The target is the DUF4440 domain-containing protein from Necator americanus, shown here as one chain: MGSSPEAKSILAPLILEMKESLEEGNIDKIAAFYDPDAVFIEIGKSGVWGKEIKPKLMEWDQRLGKTTYKPTEEKYEMAGDYIIITMNVDVKSEKMGDIKMKITQIWRKSNNTYLIMHDEFAVL
The starting binder is a nanobody, numbered sequentially from its first residue: EVQLVESGGGLVQAGGSLRLSCAASGSTSNILVMGWYRQAPGKQRVVVASILLDGDTDYSNSVKGRFTISRDNAKNTVYLQMNSLKPEDTAVYYCWLYRRRKGFYWGQGTQVTVSS

A model of the two together, with the target as the first chain:
């Protein structure tokens, strides 16, 4: 249940494509959603930015193996060229079993699309 | 570069029906989602409906049960069947699409006017 229908209509296709890319395990496609200056944070554990995001995504892909992702409870806020999404994600991981994550992302408009500037998550 | 052309708008009495069409041309590979939004004068854009490549649909509560979205993937065309039209449905209707890795594209809109 989102708080901004416009923000939801914009991000929903992007979240779907990111979900497809994650489930495919295609690191290049996943990394392409991130702005070159983005940050990637596991709350309380690590933070990387920019060019270091792709190696971190590879690390997670190797830890998880084959996955499916089910986002729930998505909430959207829009502020100018930025959209903030918070969501829970149920992940079924080949190597780690069932995982729940809480994710907050900030997306910024870039040409005719949006890119992630801030991606933070906690494994619950 | 993608061009979107809407058609099928017009003036109709309350309770009537219209069918909107929107054809995409140009670089039309990898269209994941097609949809419609509408905007009445002086008001914010309102989401109407969307449809995924696999046929899954989503509707706003204000149109659910009255409007049906469909797509012809071979023609890269999306349709909006609007039944039981009400004066509050009066707006410019814009089609849009999302191409994987390429982004969003929007049409110029078609006017729908529902008289009471």
């Amino acid at each position: 249940m989102g708080s901004s229908p416009e923000a939801k209509s914009i991000l929903a296709p992007l979240i779907l494509e990111m979900k497809e890319s994650l489930e495919e395990g295609n690191i290049d496609k996943i990394a392409a959603f991130y702005d070159p200056d983005a940050v990637f944070i596991e709350i309380g554990k690590s933070g990387v930015w920019g060019k270091e995001i792709k190696p971190k995504l590879m690390e997670w892909d190797q830890r998880l193996g084959k996955t499916t992702y089910k986002p729930t409870e998505e909430k959207y806020e829009m502020a100018g060229d930025y959209i903030i999404i918070t969501m829970n994600v149920d992940v079924k991981s080949e190597k780690m079993g069932d995982i729940k994550m809480k994710i907050t992302q900030i997306w910024r408009k870039s040409n005719n699309t949006y890119l992630i500037m801030h991606d933070e998550f906690a494994v619950l | 570069e993608v061009q979107l052309v809407e058609s099928g708008g017009g003036l109709v009495q309350a309770g009537g029906s219209l069918r909107l069409s929107c054809a995409a041309s140009g670089s039309t590979s990898n269209i994941l989602v097609m949809g419609w939004y509408r905007q009445a004068p002086g008001k914010q854009r309102v989401v109407v409906a969307s449809i995924l490549l696999d046929g899954d649909t989503d509707y706003s509560n204000s149109v659910k049960g009255r409007f049906t979205i469909s797509r012809d993937n071979a023609k890269n065309t999306v349709y909006l069947q609007m039944n039981s039209l009400k004066p509050e449905d009066t707006a410019v209707y814009y089609c849009w699409l999302y191409r994987r890795r390429k982004g969003f594209y929007w049409g110029q809109g078609t006017q729908v006017t529902v008289s009471s």
The complexes and the binding effects described here are all computed from predicted structures; none has been measured.

The first variant carries a single edit in CDR2, Asp58→Asn, and it ranks far worse than the parent sequence. Asp58 has no steady contact with the target, and the edit exchanges a negative charge for a neutral amide of similar size. The model no longer places the variant on the target with confidence. The contacts do not explain so large a drop, and the parent sequence stays as it was.

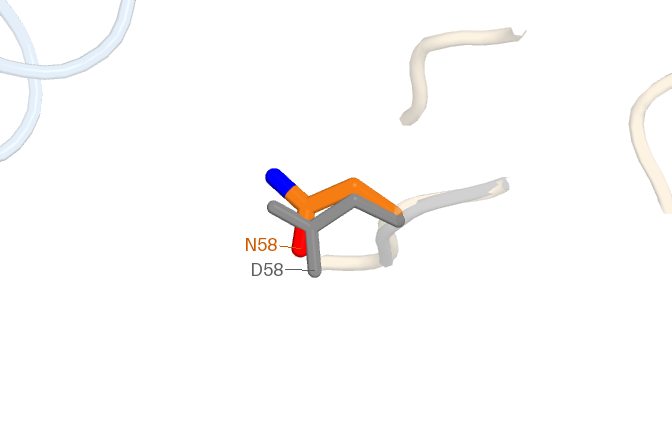
Close-up of Asp58→Asn laid onto the earlier pose, with the old side chain in gray and the new one in orange; target residues would be blue, but none is close enough to be drawn. Each close-up shows one of several predicted models, with close polar atoms joined by dashes; only those that persist from model to model count as bonds in the text.

Leu52→Val + Tyr98→Gln, in CDR2 and CDR3, is predicted to be highly damaging. In the parent sequence, Leu52 rests against the target's Leu16, while Tyr98 lies against Pro13, Leu14 and Glu17 and hydrogen-bonds to Glu17. No reliable complex is predicted for the variant. Gln98 is polar but lacks an aromatic ring, which may suit the greasy Pro13 and Leu14 poorly; the share due to Val52 is unknown. Neither edit is kept.

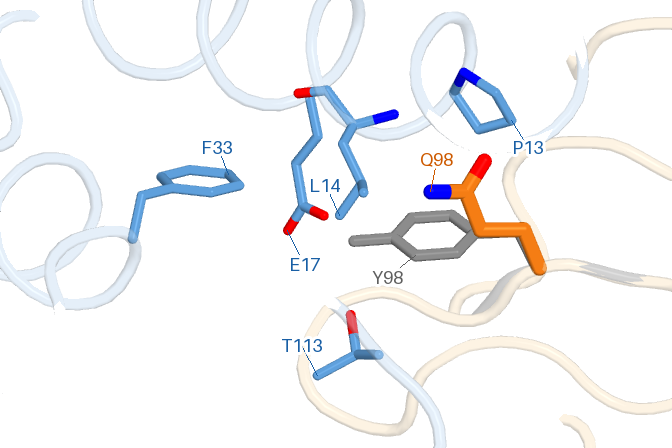
Close-up of Tyr98→Gln laid onto the earlier pose, with target residues including Pro13, Leu14 and Glu17.

The next variant, Lys102→Ala + Phe104→His, changes two CDR3 positions, and its predicted binding is greatly reduced. Lys102 makes a backbone hydrogen bond to the target's Asn112. Phe104 fills a nonpolar area formed by Ile10, Pro13 and Leu14, and its backbone makes two hydrogen bonds to Asn112. With both edits, the model loses its confident placement. Histidine is more polar than phenylalanine, a likely drawback against that nonpolar area, though the two effects cannot be separated. The parent sequence is retained.

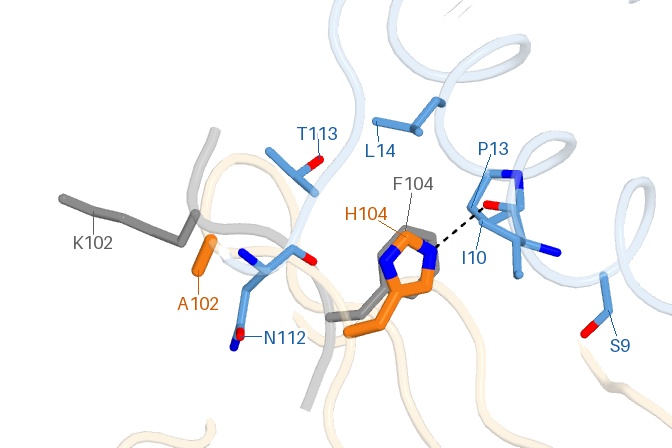
Close-up of Lys102→Ala and Phe104→His, with target residues including Ile10, Pro13, Leu14 and Asn112.

Val33→Tyr + Phe104→Leu joins a CDR1 edit to one in CDR3 and is predicted to weaken binding severely. Val33 touches the target's Pro13, close to where Phe104 sits against Ile10, Pro13 and Leu14. The new pair yields no dependable pose. Tyr33 is much bulkier than valine and may crowd the Pro13 contact, while Leu104 stays nonpolar but gives up the aromatic ring. Either could contribute, and neither edit goes forward.

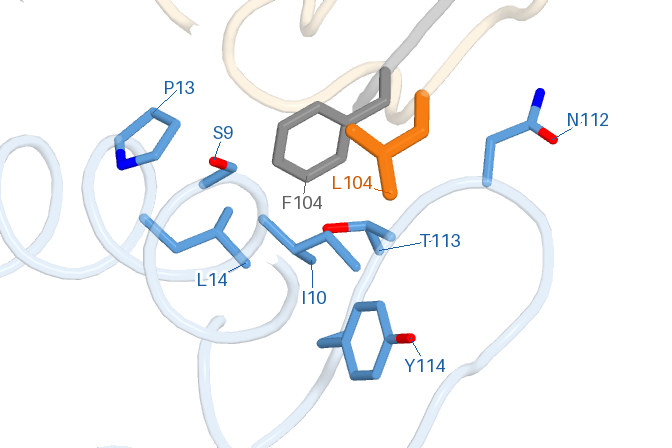
Close-up of Phe104→Leu, with target residues including Ile10, Pro13, Leu14 and Asn112.

Leu32→Tyr + Arg101→Asn, in CDR1 and CDR3, ranks far worse. Leu32 lies against the target's Leu16. Arg101 makes a backbone hydrogen bond to Glu17, and its side chain runs alongside Lys29. Once again the variant has no trustworthy placement. Tyr32 brings bulk and a polar hydroxyl to a contact between two leucines, which may be unfavorable, but the effect of Asn101 is not isolated. The parent sequence is unchanged.

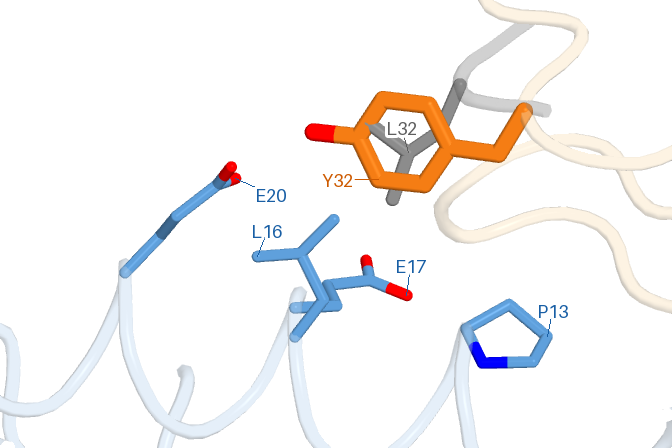
Close-up of Leu32→Tyr, with target residues Pro13, Leu16, Glu17 and Glu20.

Val33→Ala + Leu53→Ile, in CDR1 and CDR2, is predicted to strengthen binding, and both edits pass into the parent sequence. Ala33 keeps the contact with the target's Pro13 using a smaller side chain. Ile53 just reaches Leu16, where Leu53 had no steady contact. Elsewhere, Leu32 gains contact with Glu17, Leu52 with Pro13 and Asp58 with Lys8. The smaller residue at 33 may let the loops settle closer, but the pair is tested only together.

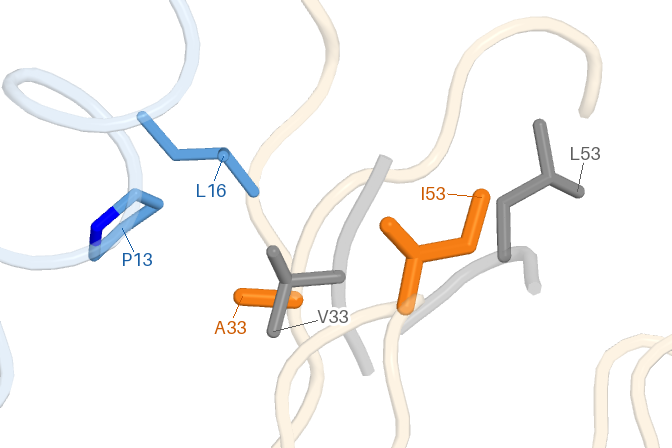
Close-up of Val33→Ala and Leu53→Ile, with target residues Pro13 and Leu16.

Against this new parent sequence, Leu52→Ile + Phe104→Tyr is predicted to be harmful. Leu52 now rests on the target's Ala12 and Pro13, and Ile52 keeps only Ala12. Tyr104 retains both backbone hydrogen bonds to Asn112 and adds a side-chain hydrogen bond to the backbone of Ile10, yet it loses its contact with Pro13. The added hydroxyl may not repay the lost nonpolar contact, although the edit at 52 clouds the comparison. Neither is carried forward.

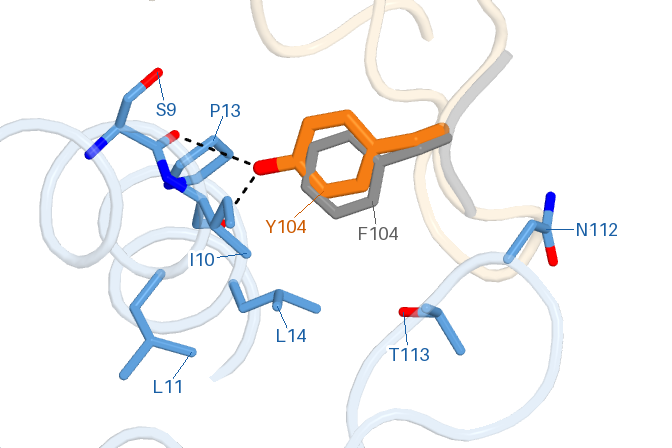
Close-up of Phe104→Tyr, with target residues including Ile10, Pro13 and Asn112.

Asp58→Gln + Phe104→Asn, in CDR2 and CDR3, is strongly damaging by prediction. Asp58 forms a salt bridge with the target's Lys8; Gln58 gives this up but touches Pro5 and Lys8. Asn104 swaps the phenylalanine's contacts with Ile10 and Pro13, and its backbone bonds to Asn112, for one side-chain hydrogen bond to the backbone of Asn112. Lys102 also loses its bond to Asn112. New polar contacts from Ser50 to Ser9 and from Asp56 to Lys8 do not compensate. The likeliest cost is the loss of a large nonpolar side chain at 104. The parent sequence stands.

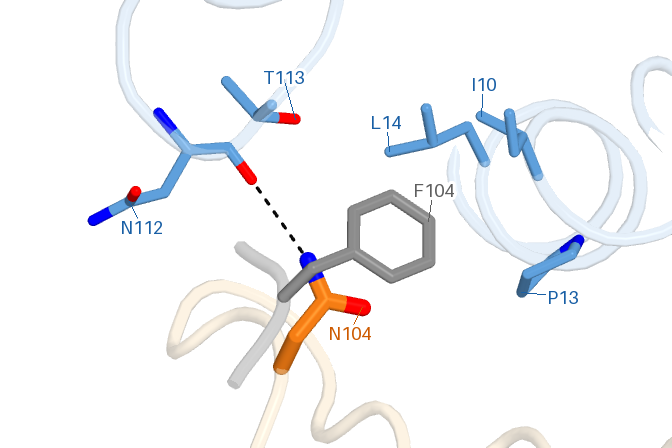
Close-up of Phe104→Asn, with target residues including Ile10, Pro13, Leu14 and Asn112.

In the variant Ala33→Ile + Tyr98→Phe, predicted binding is greatly reduced. Ala33 in CDR1 touches the target's Pro13; Tyr98 in CDR3 lies against Pro13 and Leu14 and hydrogen-bonds to Glu17. The complex is no longer modelled with confidence. Phe98 keeps the ring but lacks the hydroxyl needed for that hydrogen bond, while Ile33 restores bulk beside Pro13. Both are plausible causes, and both edits are dropped.

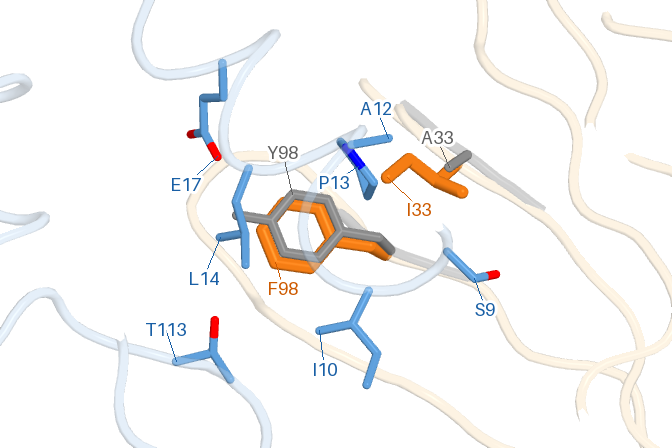
Close-up of Tyr98→Phe and Ala33→Ile laid onto the earlier pose, with target residues including Pro13, Leu14 and Glu17.

Asp58→Asn returns as a single edit, now alongside Ala33 and Ile53, and ranks better; it joins the parent sequence. Asp58 had a salt bridge with the target's Lys8. Asn58 still touches Lys8, and its side chain hydrogen-bonds to Ser9 and to the backbone of Pro5. Ser50 also gains a hydrogen bond to Ser9, and Trp96 a contact there, while Leu52 and Phe104 lose contact with Pro13. A neutral amide that bonds to two residues may serve better here than one charge pair.

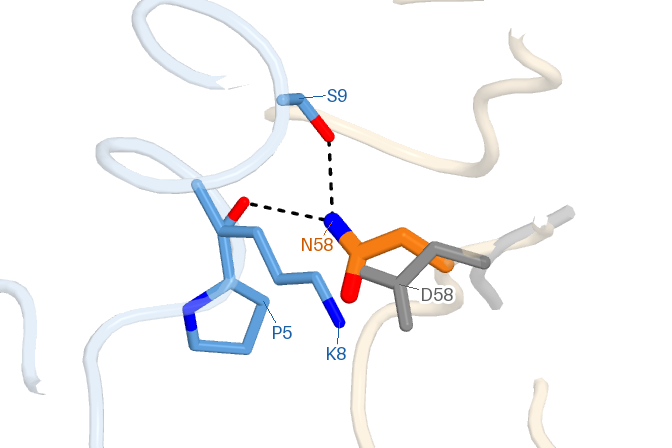
Close-up of Asp58→Asn, with target residues Pro5, Lys8 and Ser9.

Asn30→Gly + Tyr105→Phe, in CDR1 and CDR3, is predicted to be advantageous, and both edits are adopted. Neither position does much at the interface: residue 30 has no steady target contact before or after, and residue 105 only grazes Asn112 in both forms. Arg101 no longer sits close to the like-charged Lys29, which may relieve some repulsion. Otherwise the contacts leave the gain unexplained, and the edits are not separated.

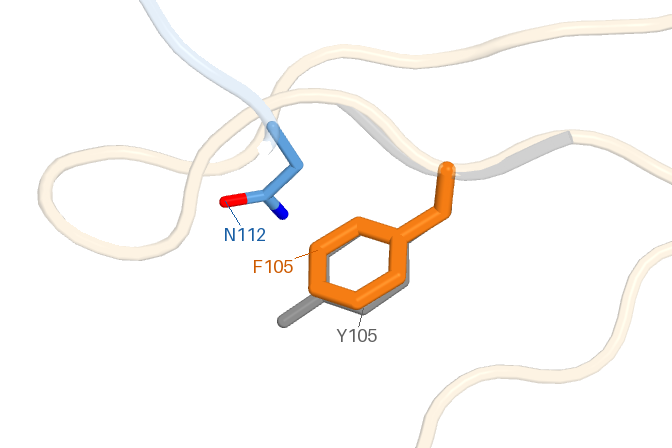
Close-up of Tyr105→Phe, with target residue Asn112.

For Asp56→Gly + Arg101→Gln, in CDR2 and CDR3, predicted binding is essentially unchanged. Asp56 has only a slight contact with the target's Lys8, and Gly56 has none. Gln101 keeps the backbone hydrogen bond to Glu17 and lies along Lys29. Because that bond comes from the backbone, it may not depend much on the side chain. The pair looks tolerated but brings no gain, so the parent sequence stays.

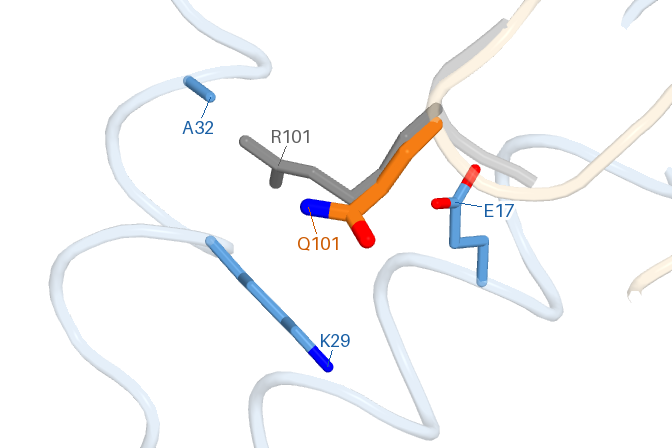
Close-up of Arg101→Gln, with target residues Glu17, Lys29 and Ala32.

Leu52→Ile + Arg101→Tyr ranks worse. Ile52 in CDR2 holds the target's Ala12 but loses Pro13. In CDR3, Tyr101 keeps the backbone bond to Glu17 and adds contacts with Glu17 and Lys29 plus a hydrogen bond to Ser21. More contacts at 101 thus accompany a poorer prediction. The lost Pro13 contact may matter, but the bulky tyrosine could also carry a cost. Neither edit is retained.

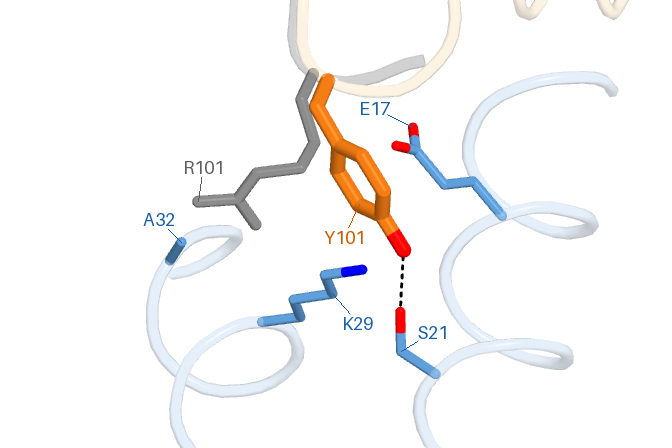
Close-up of Arg101→Tyr, with target residues Glu17, Ser21, Lys29 and Ala32.

Tyr98→Ala, a lone edit in CDR3, is predicted to weaken binding greatly. Tyr98 covers the target's Pro13 and Leu14 and hydrogen-bonds to Glu17; Ala98 keeps only a contact with Pro13. Leu32 gains contact with Pro13 and Val47 with Pro5, but Ser50 loses its contact with Ser9, and Arg101 again nears Lys29. With nothing else edited, the drop belongs to this position, probably because both the ring and the hydroxyl are gone. Tyr98 remains.

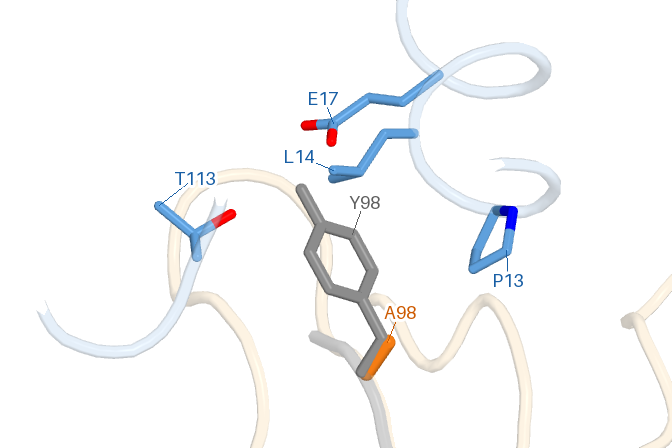
Close-up of Tyr98→Ala, with target residues Pro13, Leu14, Glu17 and Thr113.

Ser50→Asp + Phe105→Leu is predicted to be damaging. Ser50, in CDR2, touches and hydrogen-bonds to the target's Ser9; Asp50 still touches it but loses the bond. Asn58 loses its own bond to Ser9, and Phe104 one of its backbone bonds to Asn112. Leu105 has no steady contact, and a new bond from Tyr37 to Ser9 does not rescue the variant. The larger, charged aspartate may disturb the polar contacts around Ser9. Both edits are discarded.

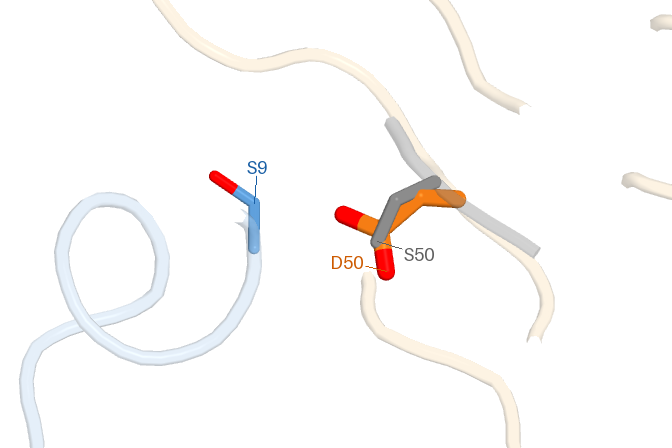
Close-up of Ser50→Asp, with target residue Ser9.

With Arg101→Pro + Phe104→Ile, both in CDR3, predicted binding is reduced. Pro101 loses the backbone bond to the target's Glu17, and Ile104 loses both backbone bonds to Asn112 along with the contact with Ile10. The bonds from Ser50 and Asn58 to Ser9 vanish too, despite new contacts from Leu32, Tyr37 and Val47. Isoleucine is nonpolar but not aromatic, which may explain part of the loss. The parent sequence is kept.

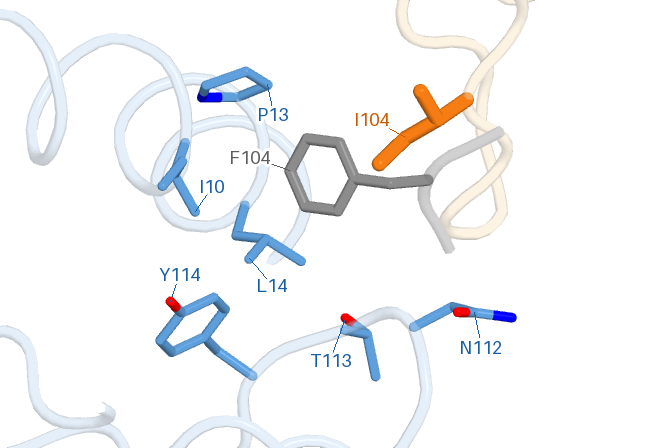
Close-up of Phe104→Ile, with target residues including Ile10, Pro13, Leu14 and Asn112.

Tyr98→Met + Phe104→Met is likewise predicted to be harmful. Met98 touches the target's Ile10, Pro13 and Leu14 but cannot replace the hydrogen bond to Glu17. Met104 keeps the backbone bonds to Asn112 and reaches Ile10 and Tyr114. Ser50 and Asn58 lose their bonds to Ser9. Nonpolar contact alone seems not to replace the two aromatic side chains, and neither methionine is kept.

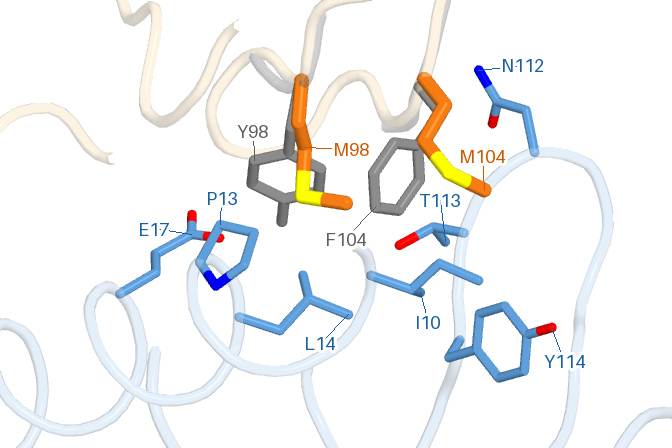
Close-up of Phe104→Met and Tyr98→Met, with target residues including Ile10, Pro13, Leu14, Glu17 and Asn112.

Leu32→Ile + Tyr98→Asn, the last variant, ranks worse. Ile32 in CDR1 touches the target's Leu16 as well as Glu17, so its own contacts do not shrink. Asn98 retains Pro13 but loses Leu14 and the hydrogen bond to Glu17. Phe104 regains Pro13, while Ser50 loses its contact with Ser9. The small polar asparagine is a probable weak point, though Ile32 may contribute. The parent sequence is final.

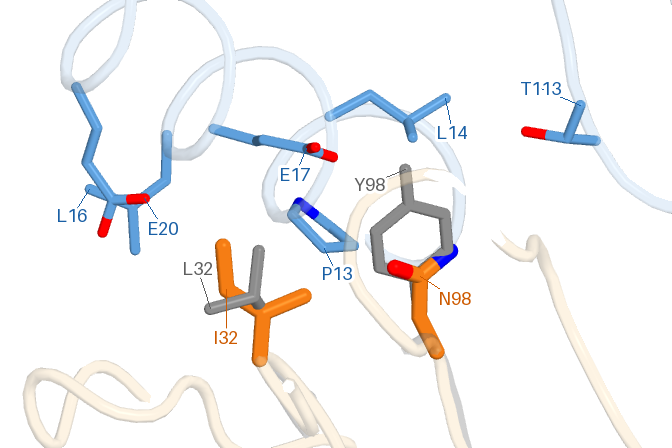
Close-up of Leu32→Ile and Tyr98→Asn, with target residues including Pro13, Leu14, Leu16 and Glu17.

The best design therefore carries Asn30→Gly, Val33→Ala, Leu53→Ile, Asp58→Asn and Tyr105→Phe, and its predicted binding is far better than the start's: EVQLVESGGGLVQAGGSLRLSCAASGSTSGILAMGWYRQAPGKQRVVVASILIDGDTNYSNSVKGRFTISRDNAKNTVYLQMNSLKPEDTAVYYCWLYRRRKGFFWGQGTQVTVSS

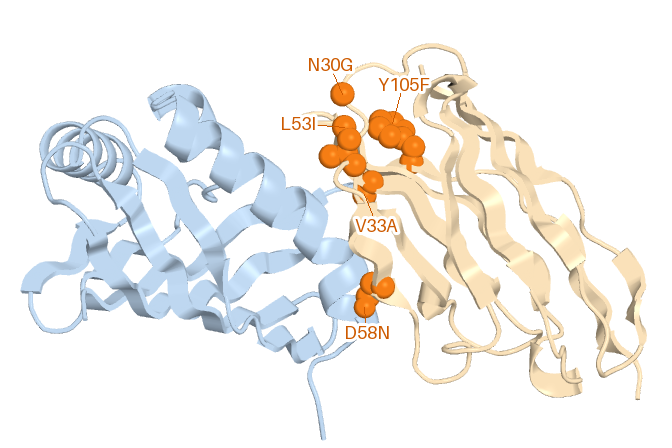
The whole final complex, with the target pale blue, the binder pale orange and the side chains that differ from the start shown as orange spheres.

The predictions favor a binder that covers the target's helical stretch from Pro5 to Glu20 and also reaches Asn112. Position 98 has the clearest requirement: tyrosine, which combines a ring against Pro13 and Leu14 with a hydrogen bond to Glu17. Alanine alone is heavily penalized there, and every other replacement appears in a losing variant. Position 104 favors phenylalanine against Ile10, with its backbone bonded to Asn112; polar, aliphatic and even tyrosine replacements all accompany losses, though always beside a second edit.

Near Ser9, small or neutral polar side chains look best, with serine at 50 and asparagine at 58. The asparagine depends on context, since the same edit ranks far worse in the starting sequence and better once Ala33 and Ile53 are present. Position 33 appears to want a small residue beside Pro13, and position 52 a leucine, but both lessons come from paired edits. Position 101 contributes mainly through its backbone bond to Glu17: glutamine seems tolerated, while proline, which loses that bond, is best avoided. Arg100 pairs with Glu20 in the final model and is sensibly kept, although no variant tests it. What to avoid, then, is losing the ring or hydroxyl at 98, trading away the aromatic at 104, adding bulk at 33, or placing a negative charge at 50.